# A nanobody against a stress-response A/B barrel protein

The nanobody covered a surface made of one face of a helix, the loop and strand that follow it, and a neighbouring loop near the N-terminus. That surface belongs to a stress-response A/B barrel domain-containing protein from Rhodospirillales.

Target sequence: MAKINHVVLFGWTAEATEHQKQACAEALAGLKAIIPGLLAYSGGDQNSPEAPGQGIDFGFVMTFTDAAARDAYLPHPDHQRVIREFIAPILRQVQVFDYALTD

Starting nanobody: QVQLVETGGGLVQAGGSLRLSCVASGGTGTPENLGWFRQAPGKERDFVAGIFAAFTGAYYQDSVKGRFTISRDNAKNTVYLQMNSLKPEDTAVYYCKADLKRDGSGLRLDEVWGRGTLVTVSS

The two are predicted to dock like this:
């Protein structure tokens, strides 16, 4: 079964504070210790000189063992808790792009 | 040009109920996100409730869960906030927000805010 990269890009609302953004980043990173089949996590703030004005402020990549692990993650209670407590309050924009690793 | 207008605010006794409405005009298509925020005197604007295309269901600030319900009627371009069991700490100006696709690309969403409606909850 092919590994899956789950790529997510966020734009935050103008009202989001630095504390809220940092807490969200930490909550997302913390899922690595909790979610079955989540092999790797990398996330960070937008810093590309090519992206000004696109409205994307933060992004991450999660690597899952396979599509089944990714599918189980989506409704997972701890993932839903992170959405409810940390993402939804500051969310303006989200783009999701998943792909299978060819190897 | 999309405009959002909130109605339904007013003075209410603690324990009472209010229903806020937010009507969108001048726009096309379904908003990606719809939400309610509030700003109490001397405080920053806080998230209250939201509906997001990316997620299933509605999301609420902890202090209003079980008391407030966000809903929408797409045929009327209206989003509602039903506020039950109101408390003095719910006193605030309530703002409606919509995030709209400008050009269909999905990479840019314009934030549009209403002008707000005052809710005062007296003890």
């Amino acid at each position: 079964m092919a590994k899956i990269n789950h790529v997510v890009l966020f734009g935050w609302t103008a009202e989001a504070t630095e504390h809220q953004k940092q807490a969200c980043a930490e909550a997302l990173a913390g899922l690595k210790a909790i979610i079955p089949g989540l092999l790797a996590y990398s996330g960070g703030d937008q810093n590309s000189p090519e992206a000004p004005g696109q409205g994307i402020d933060f992004g991450f990549v999660m690597t899952f063992t396979d599509a089944a692990a990714r599918d189980a993650y989506l409704p997972h209670p701890d993932h839903q808790r992170v959405i409810r407590e940390f993402i939804a309050p500051i969310l303006r924009q989200v783009q999701v792009f998943d792909y299978a690793l060819t190897d | 040009q999309v405009q959002l207008v909130e109605t339904g605010g007013g003075l209410v006794q603690a324990g009472g109920s209010l229903r806020l409405s937010c009507v969108a005009s001048g726009g096309t298509g379904t908003p990606e996100n719809l939400g309610w925020f509030r700003q109490a005197p001397g405080k920053e604007r806080d998230f209250v409730a939201g509906i997001f295309a990316a997620f299933t269901g509605a999301y609420y600030q902890d202090s209003v869960k079980g008391r407030f319900t966000i809903s929408r009627d797409n045929a009327k371009n209206t989003v509602y906030l039903q506020m039950n069991s109101l408390k003095p700490e719910d006193t605030a100006v309530y703002y409606c927000k919509a995030d709209l696709k400008r050009d269909g690309s999905g990479l840019r969403l314009d934030e549009v805010w209403g002008r707000g409606t005052l809710v005062t909850v007296s003890s």

Nothing was measured in a lab: the structures were predicted, and each effect was judged by a computed score for the interface. Numbering runs sequentially along each chain rather than by an antibody scheme, and residues are the nanobody's unless assigned to the target. Each mutant was compared with the baseline, meaning the best design up to that point.

## The CDR2 aromatics and the target helix

The first mutant changed F to L at position 55 and G to S at position 106. F55 lay against the target's I83, I87 and L91, while G106 in CDR3 had no steady partner. Computed binding went down, and the mutant could not be placed on the target with confidence. Leucine may have been too small for that hydrophobic patch, though its effect was not isolated.

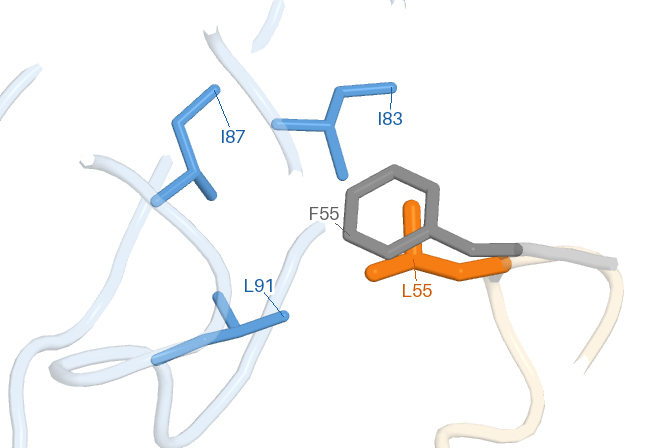
F to L at position 55 beside target I83, I87 and L91, with the old side chain in gray, the new one in orange and target residues in blue. Dashes in these pictures mark polar contacts in a single prediction; the text counts only contacts that most of the models share.

Next came F to I at position 52 with Y to N at position 59. F52 rested on target A88 and L91; Y59 hydrogen-bonded to target Q80 and leaned on target I83, R84 and A88. The pair was predicted to bind worse. No reliable pose emerged, plausibly because two broad rings had given way to smaller side chains.

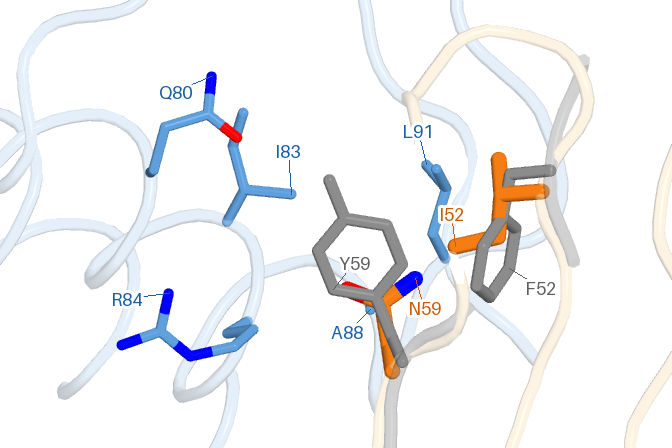
Y to N at position 59 and F to I at position 52, with target Q80, I83, R84, A88 and L91.

F to M at position 55, on the hydrophobic patch, was paired with L to V at position 107, whose backbone hydrogen-bonded to target Q93. This mutant was inferior by the score, and its placement was uncertain. Flexible methionine may be a poor substitute for a rigid ring, or the branched valine may have disturbed the CDR3 backbone.

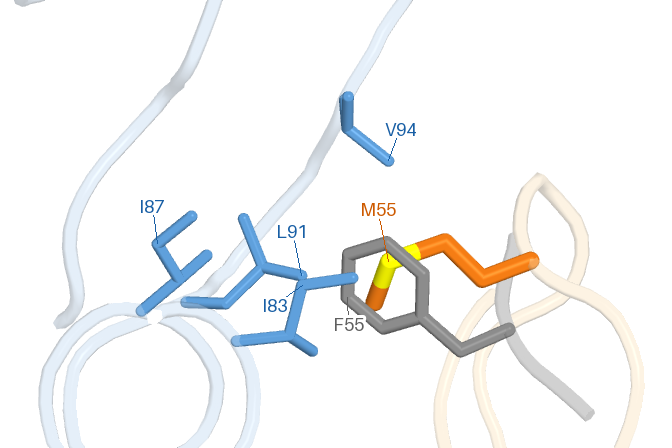
F to M at position 55, with target I83, I87, L91 and V94.

Changing F to S at position 52 and Y to V at position 59 removed the two rings that met at target A88. Predicted binding was worse, with no dependable pose to inspect. Serine and valine probably left much of the helix and the loop after it uncovered.

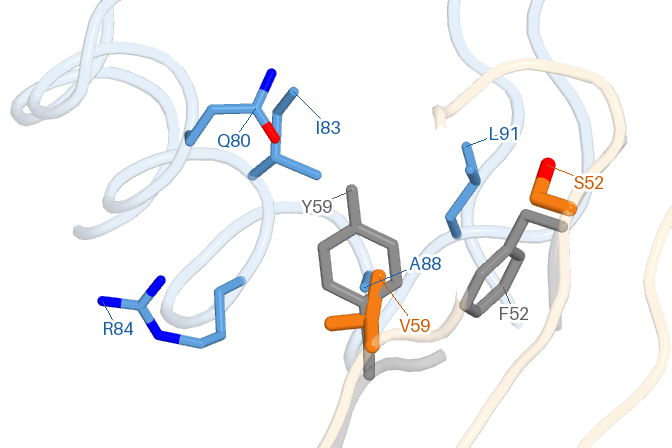
Y to V at position 59 and F to S at position 52, with target Q80, I83, R84, A88 and L91.

Another mutant combined F to P at position 52, over target A88 and L91, with R to Y at position 108, which only grazed target G53, Q54 and Q93. Computed binding fell, so the starting design remained the baseline. The complex was too uncertain to read, but proline both removes the ring and restricts the backbone, making it a reasonable suspect.

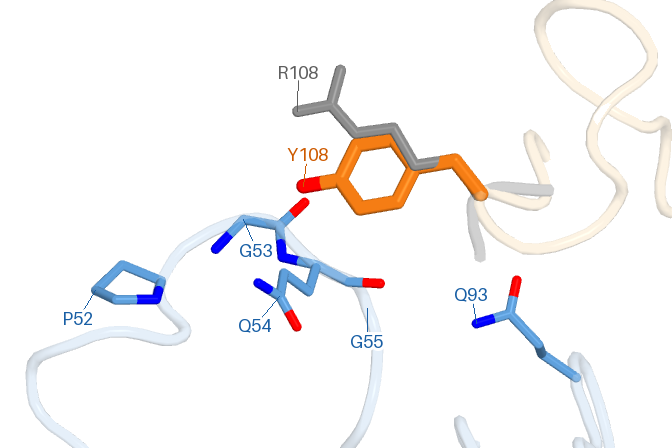
R to Y at position 108, laid onto the baseline's pose near target P52, G53, Q54, G55 and Q93.

## Around the target strand and N-terminal loop

Within CDR3, D to S at position 99 came with R to E at position 108. D99 had rested against target R92, and R108 had brushed target G53, Q54 and Q93. The mutant was predicted to bind better, and both mutations entered the baseline. S99 now hydrogen-bonded to the backbone of target R92, and E108 settled against target G55. A small hydroxyl that can donate a hydrogen bond seems well suited to exposed backbone, but either mutation could have supplied the gain.

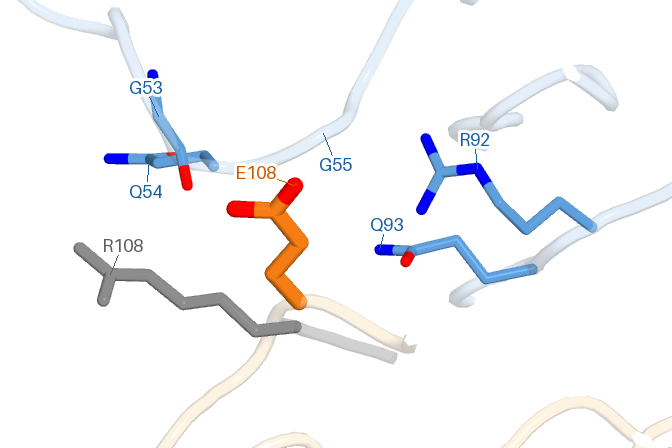
R to E at position 108, with target G53, Q54, G55, R92 and Q93.

On that baseline, F to S at position 55 was joined by E to D at position 111. F55 covered the hydrophobic patch; E111 lay against target T13 and R92 and hydrogen-bonded to the backbone of target A14, close to the like-charged target E15. Computed binding dropped sharply, and no convincing pose remained. Serine offers little nonpolar surface, and aspartate, one carbon shorter than glutamate, may not have reached the backbone.

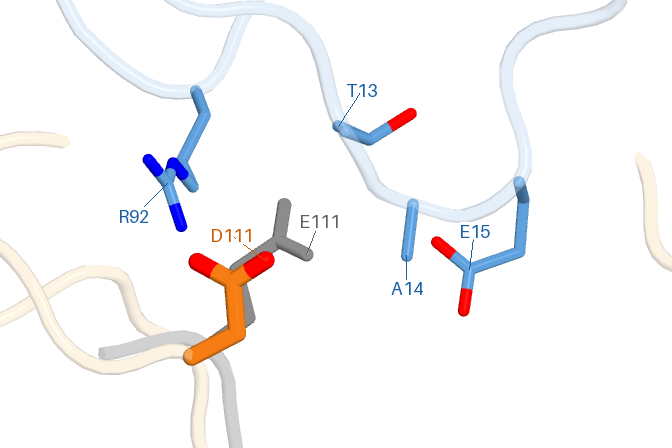
E to D at position 111, with target T13, A14, E15 and R92.

The next mutant carried N to Y at position 33 and Y to D at position 59. N33, in CDR1, hydrogen-bonded to the backbone of target R92, while Y59 held target Q80, I83 and R84. By the score it was far inferior. With its placement unresolved, the cause can only be inferred: tyrosine may have crowded the strand, and aspartate could hardly cover the helix as a ring did.

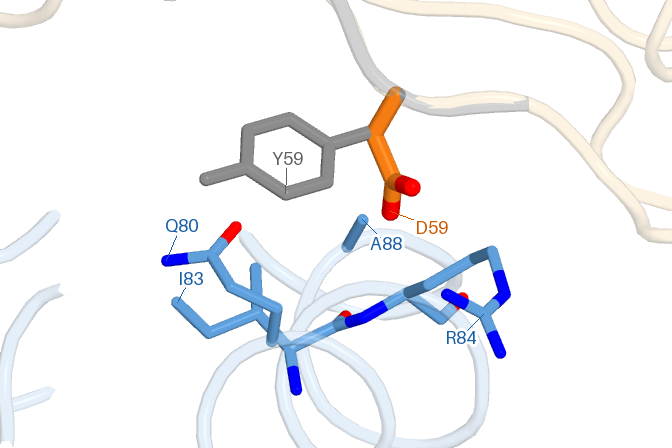
Y to D at position 59, laid onto the baseline's pose beside target Q80, I83, R84 and A88.

E to H at position 111 was made alone, replacing the acid that sat near target E15 and touched target T13, A14 and R92. It was predicted to bind much worse and gave no trustworthy pose. Glutamate's fit and its hydrogen bond to the target backbone apparently mattered more than any repulsion from the nearby acid.

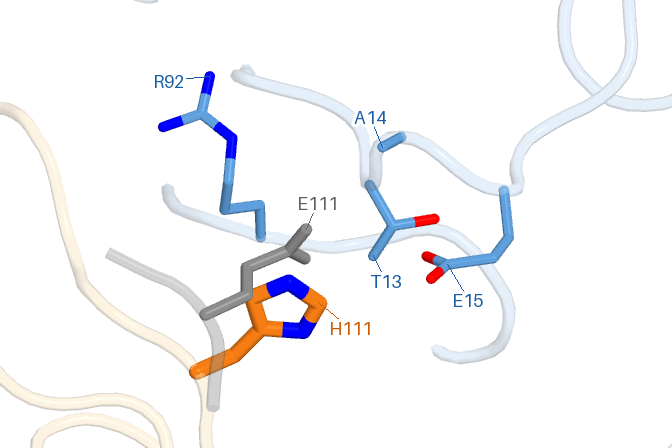
E to H at position 111, with target T13, A14, E15 and R92.

## The helix face and the flanks of CDR3

F to L at position 52 and Y to S at position 59 altered the contacts with target A88 and L91 and with target Q80, I83 and R84, respectively. Computed binding went down steeply, leaving the nanobody's position in doubt. As with the earlier pairs here, lost aromatic surface was the likely cause, although the share of each ring remained unknown.

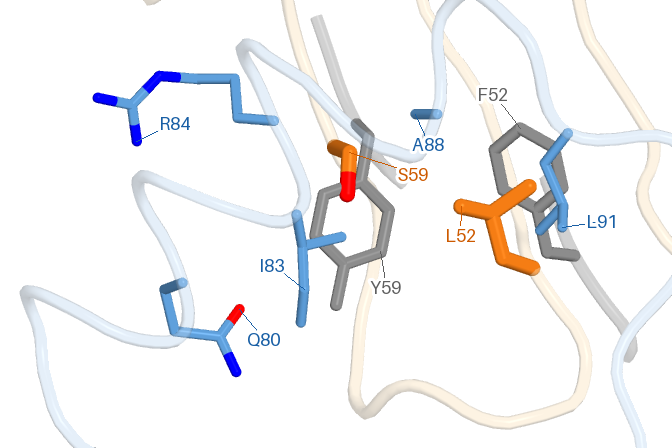
Y to S at position 59 and F to L at position 52, with target Q80, I83, R84, A88 and L91.

D to Y at position 110 changed a residue with no lasting target contact. The mutant proved superior by the score and became the baseline. Y110 made no steady contact either, but framework W113 gained a hydrogen bond to target E15. The benefit was presumably indirect, perhaps through the way the end of CDR3 sat.

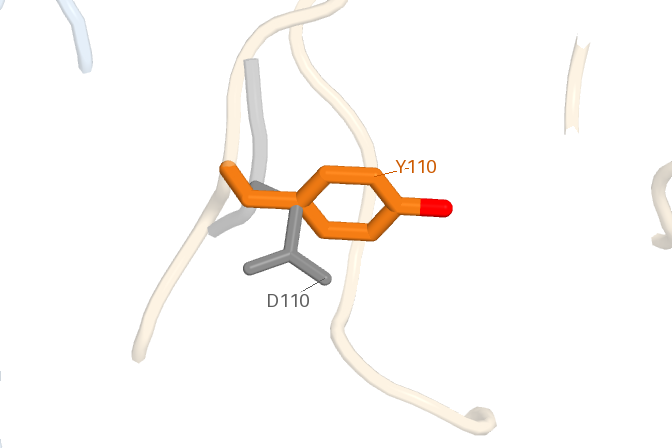
D to Y at position 110, with no target residue close enough to draw.

K to L at position 97 replaced a lysine that lightly touched target T13 and L91. Predicted binding was worse. Leucine kept only a faint contact with target T13, a difference too small to explain much. Losing a positive charge in the neighbourhood of the acidic target E15 may have contributed.

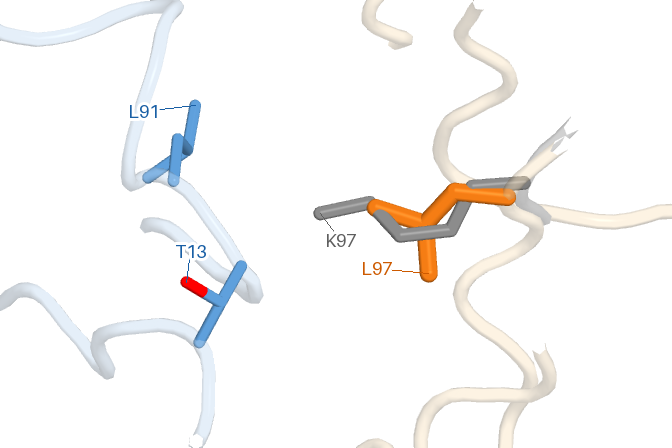
K to L at position 97, with target T13 and L91.

## CDR3 beside the target's glycine-containing loop

L to N at position 107 was combined with E to R at position 108, restoring the original arginine. L107 touched target Q54 and bonded through its backbone to target Q93; E108 lay on target Q54 and G55. Computed binding was essentially unchanged, and the baseline stood. N107 kept the backbone bond, while R108 met target G55 and R92 despite sharing the latter's charge. This suggests tolerance at both positions, and argues against crediting the earlier gain simply to charge reversal at 108.

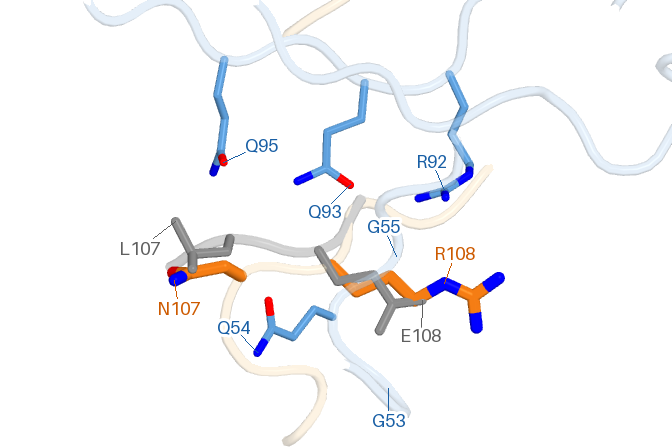
E to R at position 108 and L to N at position 107, with target G53, Q54, G55, R92, Q93 and Q95.

S to G at position 105 and G to S at position 106 swapped two neighbours, neither in steady contact with the target. Computed binding went up, and the swap was carried forward. S106 just brushed target G53, and E108 lost its contact with target Q54. Those contacts do not explain the gain; moving the flexible glycine may have eased the turn of the loop.

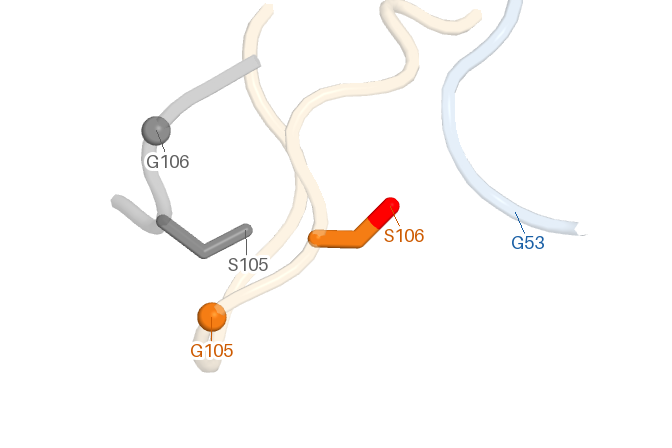
G to S at position 106 and S to G at position 105 near target G53, with the old binder laid onto the new pose.

## The hydrophobic patch and the adjoining strand

F to L at position 55 was then paired with L to Q at position 109. F55 sat on target I83, I87 and L91, while L109 lay against target Q93 and made backbone hydrogen bonds to target R92 and Q93. The result was inferior by the score. Q109 preserved those strand contacts, but L55 only skimmed target I83 and L91. Elsewhere, A54 left target V94, W113 lost its hydrogen bond to target E15, and Y59 traded packing against target Q80 for target A88. The underfilled patch seems the likelier cause.

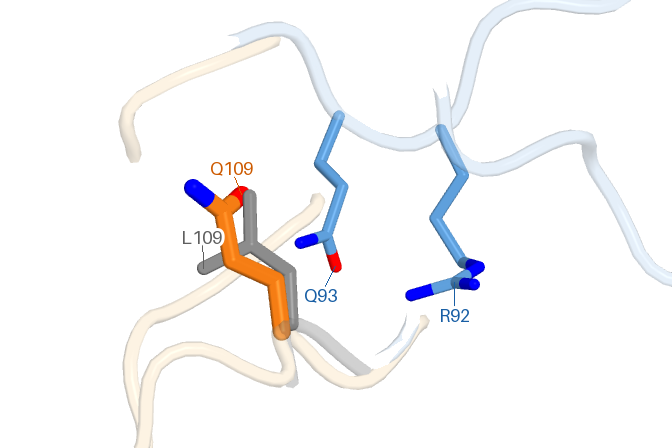
L to Q at position 109, with target R92 and Q93.

T to P at position 56 and R to P at position 102 put prolines into CDR2 and CDR3, at sites with no stable target partner. This mutant was predicted to bind better, and both mutations were kept. Neither proline made a steady contact, though L107 gained one with target Q54 and A54 lost one with target V94. Stiffer loops are a possible reason, which the contacts cannot confirm.

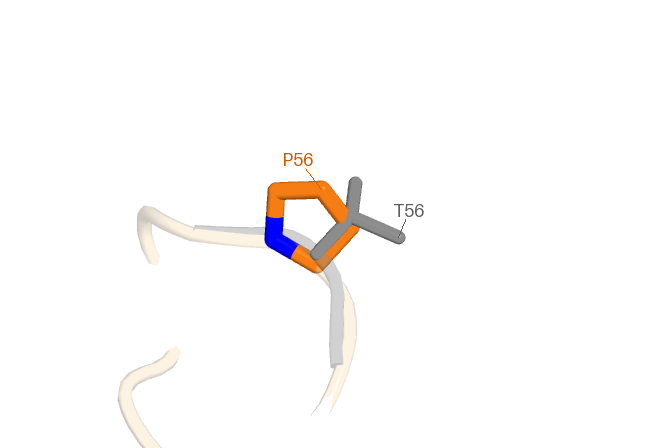
T to P at position 56, with no target residue near enough to show.

F to I at position 55 came with E to G at position 111, changing the ring on the hydrophobic patch and the glutamate that reached target T13, A14 and R92. Computed binding fell a long way, and no pose could be trusted. Isoleucine probably covered the patch poorly, and glycine had no side chain to reach the N-terminal loop.

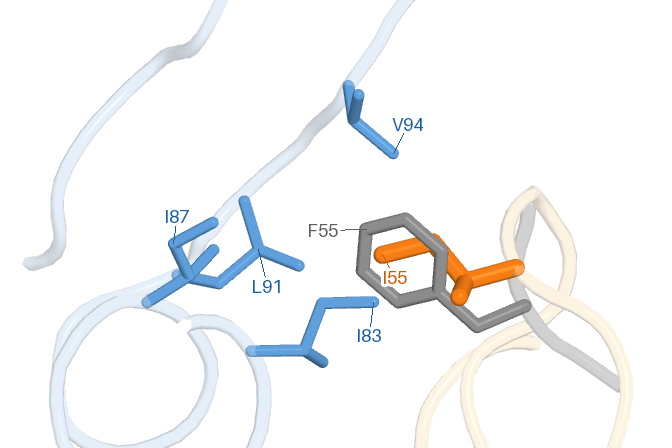
F to I at position 55, with target I83, I87, L91 and V94.

## The interface as a whole

The best design overall was the mutant with the two added prolines. It carried T to P at position 56, D to S at 99, R to P at 102, S to G at 105, G to S at 106, R to E at 108 and D to Y at 110. It was predicted to bind far better than the start, although confidence in its modelled interface was only moderate.

Final nanobody: QVQLVETGGGLVQAGGSLRLSCVASGGTGTPENLGWFRQAPGKERDFVAGIFAAFPGAYYQDSVKGRFTISRDNAKNTVYLQMNSLKPEDTAVYYCKASLKPDGGSLELYEVWGRGTLVTVSS

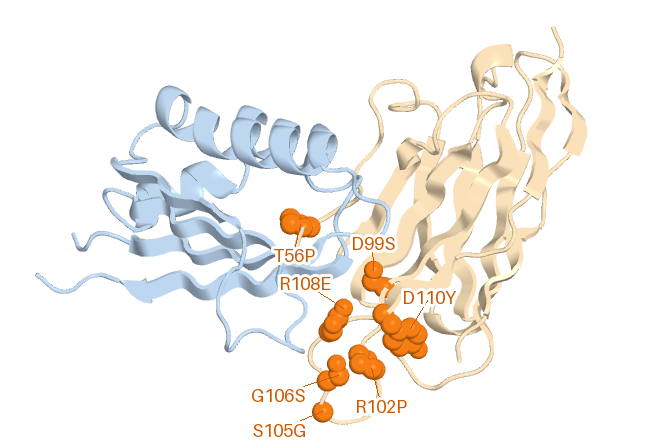
The whole final complex, with the target in pale blue, the nanobody in pale orange and the side chains that differ from the start as orange spheres.

On the helix and the loop after it, the predictions favored aromatic side chains: F55 on target I83, I87 and L91, F52 on target A88 and L91, and Y59 along target Q80, I83 and R84. Framework F47, never varied, added cover at target A88 and P89. Along the strand they favored hydrogen bonds, from the small polar N33 and S99 to the backbone of target R92, and from the backbone at positions 107 and 109, where side-chain identity seemed less important.

At the N-terminal loop they favored glutamate at position 111, bonded to the backbone of target A14, and lysine at 97. In the final model, target E15 formed a salt bridge with K97 and a hydrogen bond with W113.

The changes to avoid, by these predictions, were replacing the CDR2 rings, E111 or K97, with the caveat that only the last two were mutated alone. Computed gains came from keeping those residues and adjusting the loops around them, often at positions with no steady target contact.